Mutating a minibinder against a DUF3617 family protein

The target was a DUF3617 family protein from Hyphomicrobiales.

Target sequence: MTRFSNKFIQAGLIASGISAFLLGAPIAMSAQPEIPAGAGISSWVDNGSGGKYTLQILEGTLPEAGTSVTAKVLSDSNCAPDEEGINHCENVIRMPDGSKLKGIDNHRMSVNRCLLAGEKVTISRLTDGWATVLTKDAKKSK

Starting binder sequence: QTLLEQYSELEKQGKMDDPKVKELLQQMLAQLPNLSGAERIMVEPYRMKYEQQLEFMRREEQEQ

Predicted complex (target, then binder):
Amino acid sequence: MTRFSNKFIQAGLIASGISAFLLGAPIAMSAQPEIPAGAGISSWVDNGSGGKYTLQILEGTLPEAGTSVTAKVLSDSNCAPDEEGINHCENVIRMPDGSKLKGIDNHRMSVNRCLLAGEKVTISRLTDGWATVLTKDAKKSK
Amino acid sequence: QTLLEQYSELEKQGKMDDPKVKELLQQMLAQLPNLSGAERIMVEPYRMKYEQQLEFMRREEQEQ
Repeated sequence: MTRFSNKFIQAGLIASGISAFLLGAPIAMSAQPEIPAGAGISSWVDNGSGGKYTLQILEGTLPEAGTSVTAKVLSDSNCAPDEEGINHCENVIRMPDGSKLKGIDNHRMSVNRCLLAGEKVTISRLTDGWATVLTKDAKKSK
Repeated sequence: QTLLEQYSELEKQGKMDDPKVKELLQQMLAQLPNLSGAERIMVEPYRMKYEQQLEFMRREEQEQ
């Protein structure tokens, strides 16, 4: 009953299917964005290590470069994995000025947890369109 | 509506401090043992998410 509709999460099976081909499978558009410079990771699997998340910003305004703010995660949804098992969780975050950010946490949720609704985080600008999000688990934030 | 639909609606509205959210998480987690093996494999990553969300909320209540 807790599962609804057609979300068939087939991580292991899909990976096996990919290796069976030299077909022109439609991997036309990567479901995974290029990792921005400065993220400090080489794979989205590692996003969230040490409580540090690189968040792809879809809507909203980030703080000016060189500043950071405390914000609150409002939601974490739509975490279906892609064919390589990377989740693309959608986060809505309330900024201290009352505005909202909407972003994508590209990660593997079996390796590093999702951001949690109600959680306070520190947000800074990594580059245009990308944020660094620090949870309480990060050593430099509380 | 299903438990998941009710939970998702509150989450999208940013109402995660509503007491109903905790109740919905508890009810969804309680129903997981009744799933078949195939269904359980599909929902296991989300089970961890729900457990982590519930534990966070319980911890926040204890701290204030």

All structures and binding outcomes here were predicted by computation, and none was measured.

Round 1 made Leu4→Gly/Glu5→Ala in the binder's first helix, where neither residue had a steady contact with the target. The pair was predicted to be harmless but no help, so the starting sequence remained the working design. The pose shifted, and binder Glu11 and Lys49 stopped packing against target Asp76, apparently at little cost.

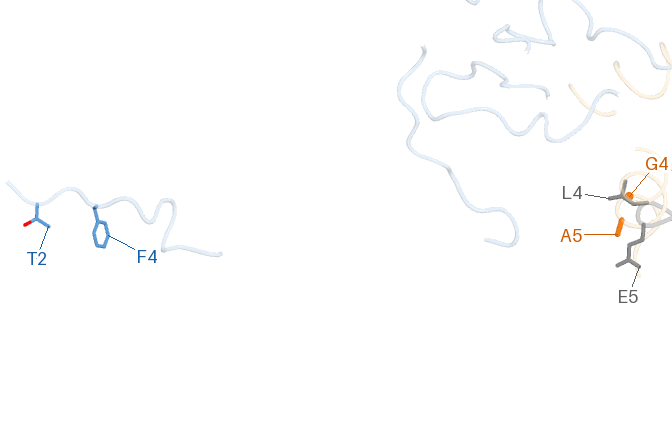
Leu4→Gly/Glu5→Ala with target Thr2 and Phe4, showing old side chains in gray, new ones in orange and target residues in blue. Throughout, dashed lines are the polar contacts of just the one model drawn; a bond that most other predictions lack is treated as absent in the text.

Round 2 tried Glu39→Asp/Gln52→Phe in the third helix. Glu39 had no lasting contact, and Gln52 only grazed target Arg113 and Leu116. The variant came out about level in the prediction and was not kept. Phe52 rested against Arg113, while the shifted binder again lost packing on target Asp76, so gain and loss may have cancelled.

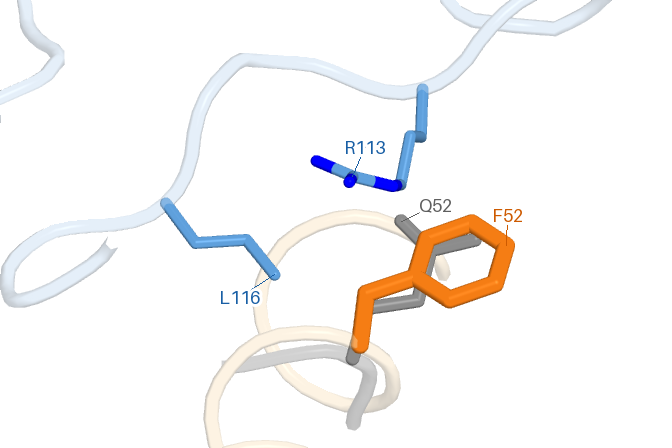
Gln52→Phe with target Arg113 and Leu116.

Round 3 combined Met16→Glu/Gln53→Leu. Met16, in a binder loop, lay against target Ala117. Gln53, on the third helix, touched target Leu116 and Ala117 and hydrogen-bonded to the Ala117 backbone. The prediction put this variant far behind, with no reliable placement on the target. Leucine's side chain cannot make that bond, and glutamate brings charge to a nonpolar contact, so either could have been responsible.

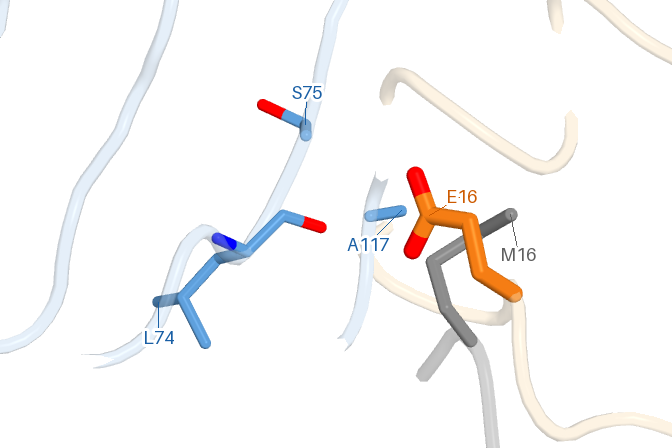
Met16→Glu with target Leu74, Ser75 and Ala117.

Round 4 introduced Met28→Asn/Phe56→Tyr. Met28, in the second helix, had no steady target partner, while Phe56, in the third, lay across target Leu116, Gly118 and Glu119. These mutations were predicted to be harmful. In a shifted pose, Tyr56 kept those neighbors and added a hydrogen bond to the Gly118 backbone, so the contacts did not explain the loss. Asparagine, a poor helix former, may have unsettled the binder itself.

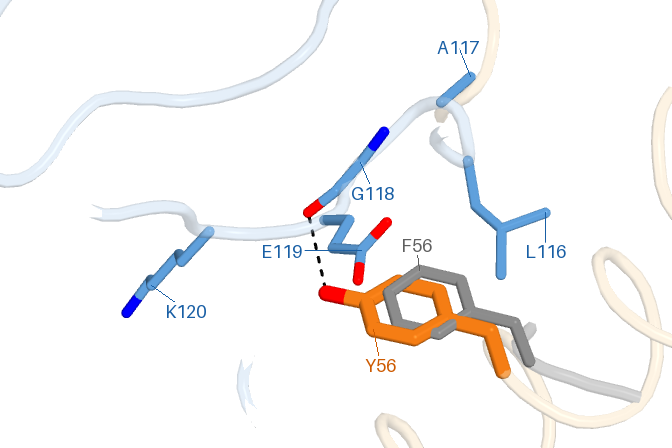
Phe56→Tyr with the target stretch from Leu116 to Lys120.

Round 5 made Lys49→Arg/Phe56→Pro. Lys49, on the third helix, formed a salt bridge with target Asp76, hydrogen-bonded to its backbone, and packed against it and target Met109 and Cys114. Phe56 covered the patch around target Leu116. The variant fell far behind in the prediction, and no dependable pose emerged. Proline probably disrupted the helix as well as removing the aromatic contact, though arginine's share could not be separated.

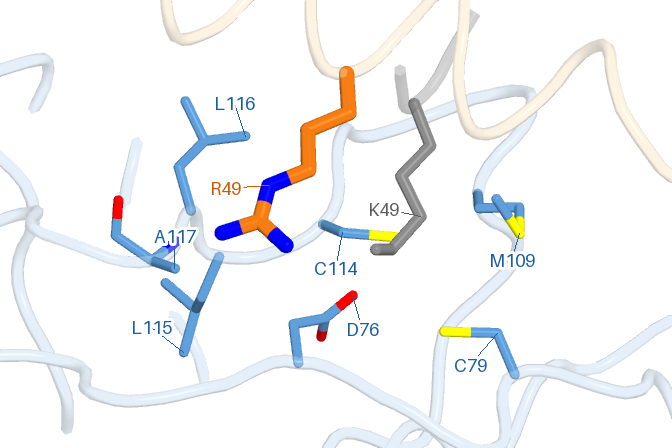
Lys49→Arg laid onto the earlier design's pose, with target residues including Asp76, Met109 and Cys114.

Round 6 tested Val43→Leu/Gln53→Ile on the third helix. Val43 made no regular target contact, whereas Gln53 held the backbone of target Ala117. The pair was predicted to be very harmful and left the binder's position uncertain. Isoleucine branches close to the backbone and has no polar group, which may have made it a poor substitute for glutamine.

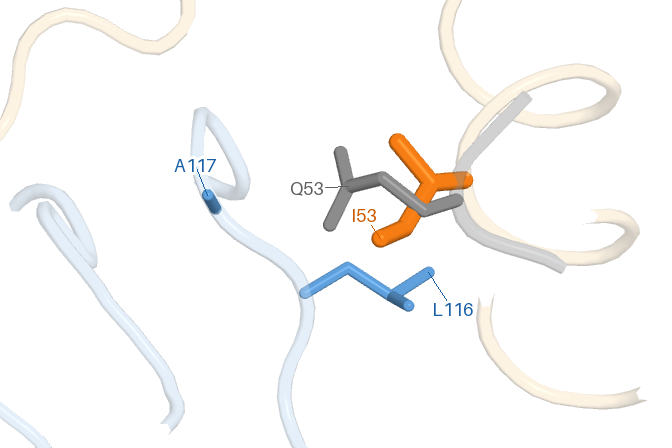
Gln53→Ile laid onto the earlier design's pose, with target Leu116 and Ala117.

Round 7 paired Gln27→Lys/Gln53→Tyr, changing a second-helix residue outside the interface and the glutamine beside target Leu116 and Ala117. This variant came out far behind in the prediction. Without a trustworthy pose there were no new contacts to read, but the bulky ring may have fitted poorly where the flexible amide had been.

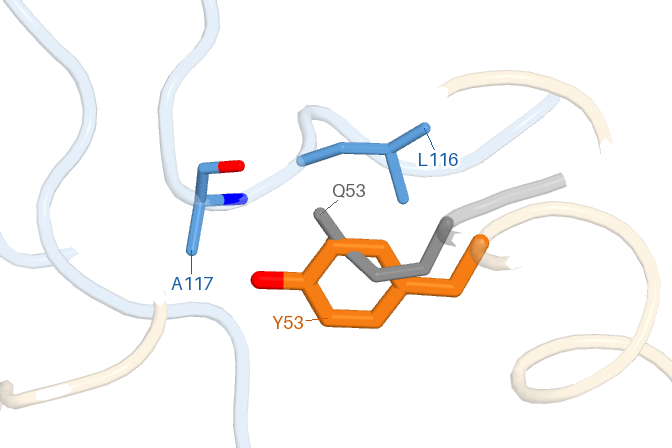
Gln53→Tyr with target Leu116 and Ala117.

Round 8 made Met42→Gln/Lys49→Ser on the third helix. Met42 had no steady target contact, and Lys49 engaged target Asp76, Met109 and Cys114. The variant came out ahead in the prediction and became the working design. Gln42 stayed off the target, and Ser49 gave up Asp76 to sit against target Cys79 and Met109. As the pose shifted, binder Pro45 gained packing on target Ala80, and binder Tyr46 on Asn78 and Ala80, while binder Glu11 eased away from Asp76. A closer fit to this target loop may have outweighed the lost salt bridge, although neither mutation was tested alone.

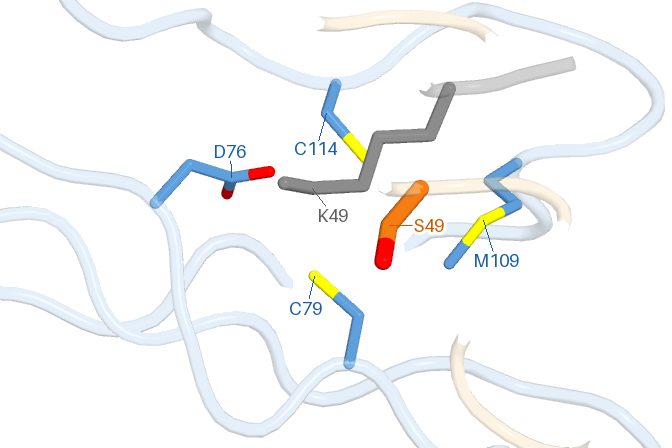
Lys49→Ser with target Asp76, Cys79, Met109 and Cys114.

Round 9 applied Ser49→Lys/Gln53→Tyr. Ser49 touched target Cys79 and Met109, and Gln53 still met target Leu116 and Ala117. The prediction placed the result far behind the working design. Lys49 recovered the salt bridge to target Asp76, and Tyr53 kept glutamine's contacts, including a hydrogen bond to the Ala117 backbone. However, the binder moved and lost its recent packing on target Asn78 and Ala80, perhaps to accommodate the larger side chains.

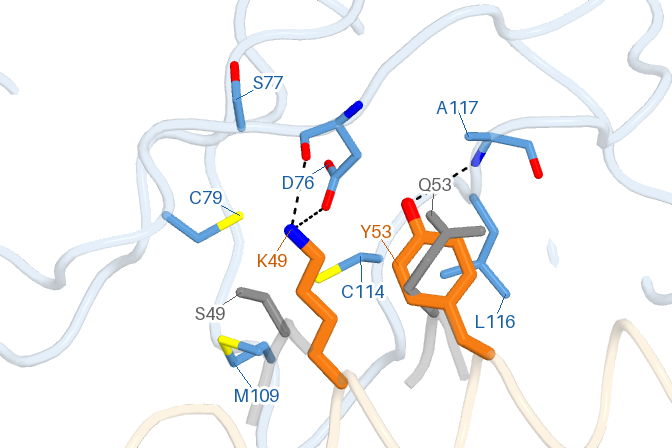
Ser49→Lys/Gln53→Tyr with target residues including Asp76, Met109, Leu116 and Ala117.

Round 10 tried Tyr46→Phe/Gln52→His. Tyr46 lay along target Asn78, Cys79 and Ala80. In the working design, Gln52 now hydrogen-bonded to the backbones of target Met109 and Cys114 and leaned on Arg113 and Leu116. The mutations were predicted to be strongly harmful. Phe46 kept tyrosine's packing, but His52 only rested on Met109 and Arg113. The lost backbone bonds offered a likely reason, though the missing tyrosine hydroxyl could also have mattered.

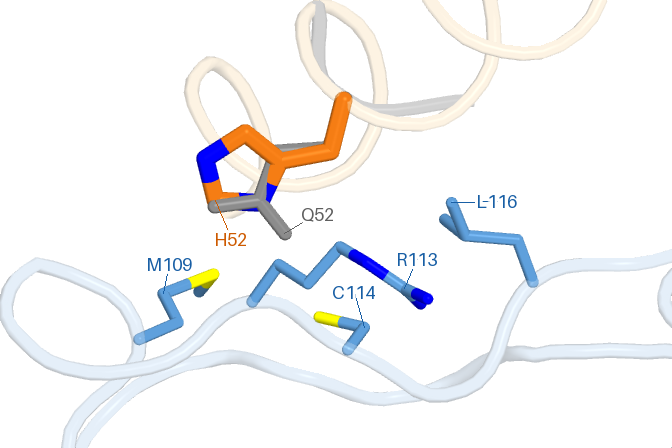
Gln52→His with target Met109, Arg113, Cys114 and Leu116.

Round 11 combined Tyr46→Phe/Met48→Tyr, replacing the tyrosine beside target Asn78 to Ala80 and a methionine touching target Met109 and Ser110. The variant landed far behind in the prediction. Tyr48 kept methionine's partners, while Phe46 held only Ala80. A rigid ring at 48 may have disturbed the fit, but the poor showing of both Phe46 variants also suggested a preference for tyrosine at 46.

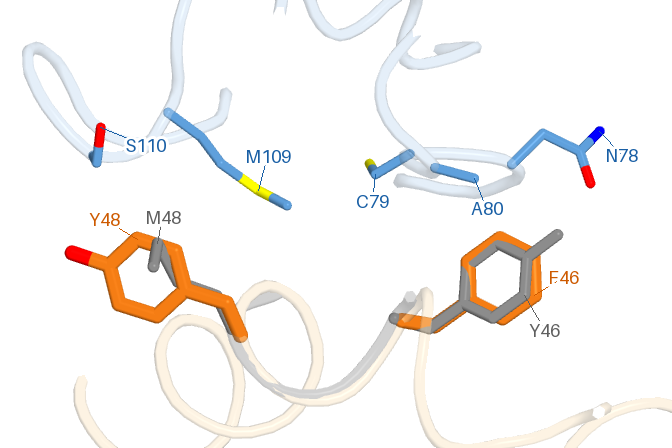
Tyr46→Phe/Met48→Tyr with target Asn78, Cys79, Ala80, Met109 and Ser110.

Round 12 introduced Glu11→Ser/Phe56→Leu. Glu11, in the first helix, just brushed target Asp76 and Ser77, and Phe56 covered target Leu116, Gly118 and Glu119. This pair was predicted to be very harmful. Ser11 hydrogen-bonded to the Asp76 backbone, and Leu56 kept the ring's neighbors. The shifted pose added contacts, including a hydrogen bond from binder Lys12 to target Asn78, but lost packing on Asn78 and Ala80. That packing, or the broad aromatic face at 56, may have been worth more than the new bonds.

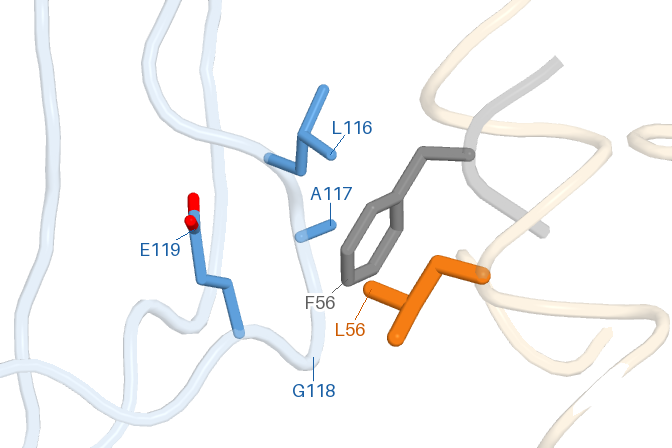
Phe56→Leu with target Leu116, Ala117, Gly118 and Glu119.

Round 13 made Pro45→Val/Ser49→Lys. Pro45 touched target Ala80, and Ser49, a helical turn away, touched target Cys79 and Met109. The variant came out far ahead in the prediction and became the working design. Val45 now packed against Cys79 and Met109, and Lys49 regained all its original contacts, including the salt bridge and backbone bond to target Asp76. Binder Lys12 gained a backbone hydrogen bond with target Ser75, and binder Ile41 reached target Pro81. In exchange, binder Met16 left target Ala117, and binder Tyr46 left Asn78 and Cys79. Valine may have steadied the helix and covered the nonpolar patch while lysine reached Asp76. Given rounds 8 and 9, lysine's value seemed to depend on its neighbors.

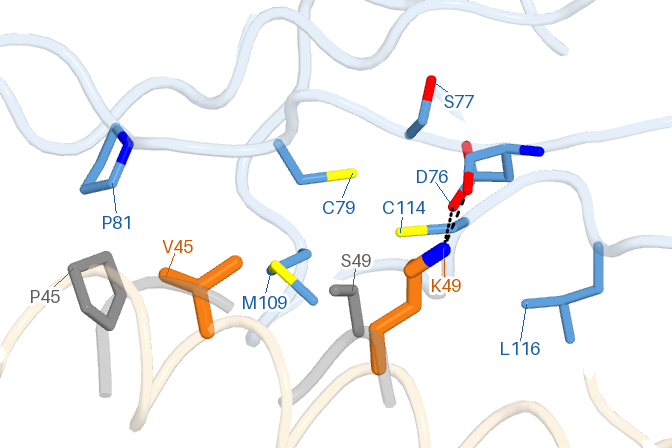
Pro45→Val/Ser49→Lys with target residues including Asp76, Cys79, Pro81 and Met109.

Round 14 tested Met48→Arg/Gln53→Ile. Met48 lay against target Met109 and Ser110, and Gln53 bonded to the backbone of target Ala117. The prediction put the variant behind. Arg48 kept methionine's contacts, but Ile53 lost the bond and scarcely reached target Leu116. Binder Lys12 also lost its bond to target Ser75, and binder Lys49 some of its packing, suggesting a looser fit overall.

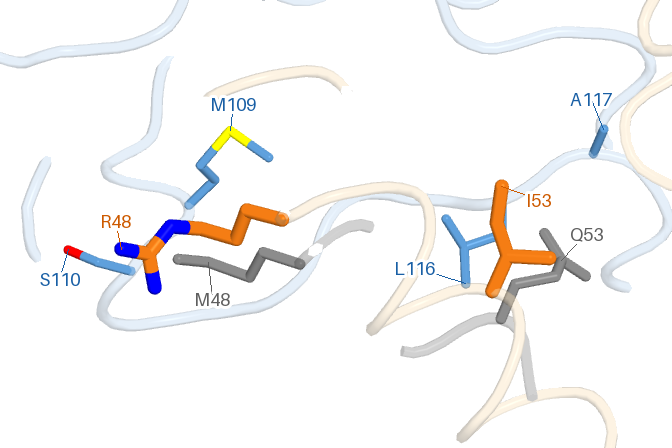
Met48→Arg/Gln53→Ile with target Met109, Ser110, Leu116 and Ala117.

Round 15 tried Val45→Glu/Gln53→Val, changing the residues that met target Cys79 and Met109 and the Ala117 backbone. Together they were predicted to be harmful. Glu45 left Cys79, touched target Pro81 and Met109, and hydrogen-bonded to target Asn87, while Val53 only skimmed target Leu116. The bond from binder Lys12 to target Ser75 disappeared too. The new polar contact probably could not make up for the lost bonds and packing.

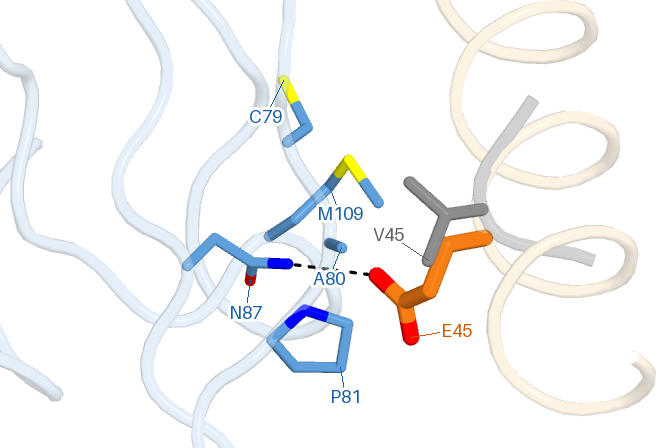
Val45→Glu with target Cys79, Ala80, Pro81, Asn87 and Met109.

Round 16 made Glu60→His/Glu63→Ser near the end of the third helix. Both glutamates formed salt bridges with target Lys136, and Glu63 also paired with target Lys140. The variant came out behind in the prediction. Neither replacement held a steady contact, and although binder Gln53 gained packing on target Leu116, the lost charge pairing likely counted for more.

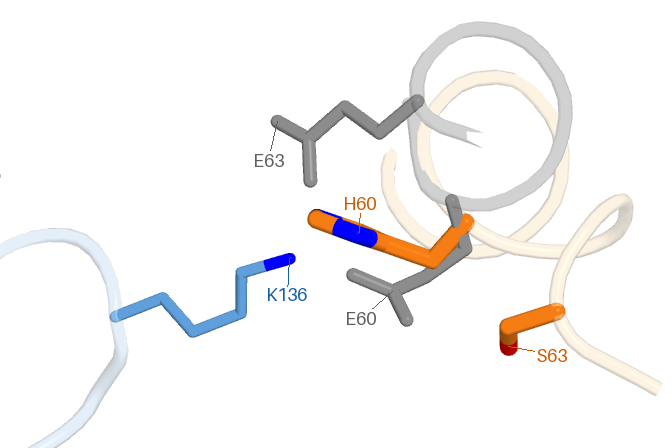
Glu60→His/Glu63→Ser with target Lys136, the old binder laid onto the new pose.

The best design overall was the one from round 13, which came out far ahead of the start in the prediction and had a confidently modelled interface. With Lys49 restored, its net mutations were Met42→Gln/Pro45→Val.

Final binder sequence: QTLLEQYSELEKQGKMDDPKVKELLQQMLAQLPNLSGAERIQVEVYRMKYEQQLEFMRREEQEQ

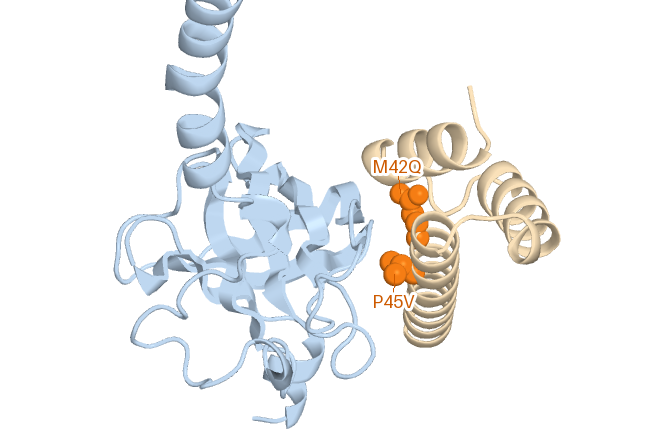
The whole final complex, with the target in pale blue, the binder in pale orange and side chains that differ from the start as orange spheres.

For this target, the predictions favored an interface carried by the binder's third helix. Its nonpolar contacts came from a compact valine at 45 against target Cys79 and Met109, isoleucine at 41 on Pro81, methionine at 48 on Met109 and Ser110, and phenylalanine at 56 over Leu116, Gly118 and Glu119. Among polar residues, they favored glutamines at 52 and 53 that bonded to the target backbone, lysine at 49 reaching target Asp76 when accompanied by Val45, and glutamates at 60 and 63 facing target Lys136 and Lys140.

Because mutations came in pairs, the case against any single one remained an inference. The most consistent warning was against replacing binder Gln53, since every variant with leucine, isoleucine, valine or tyrosine there fell behind. The predictions also disfavored variants that replaced Phe56 or Met48, removed the Tyr46 hydroxyl, lost the backbone bonds of Gln52, put a negative charge at 45, or stripped Glu60 and Glu63 of their charge. An extra hydrogen bond was not by itself a sign of better predicted binding.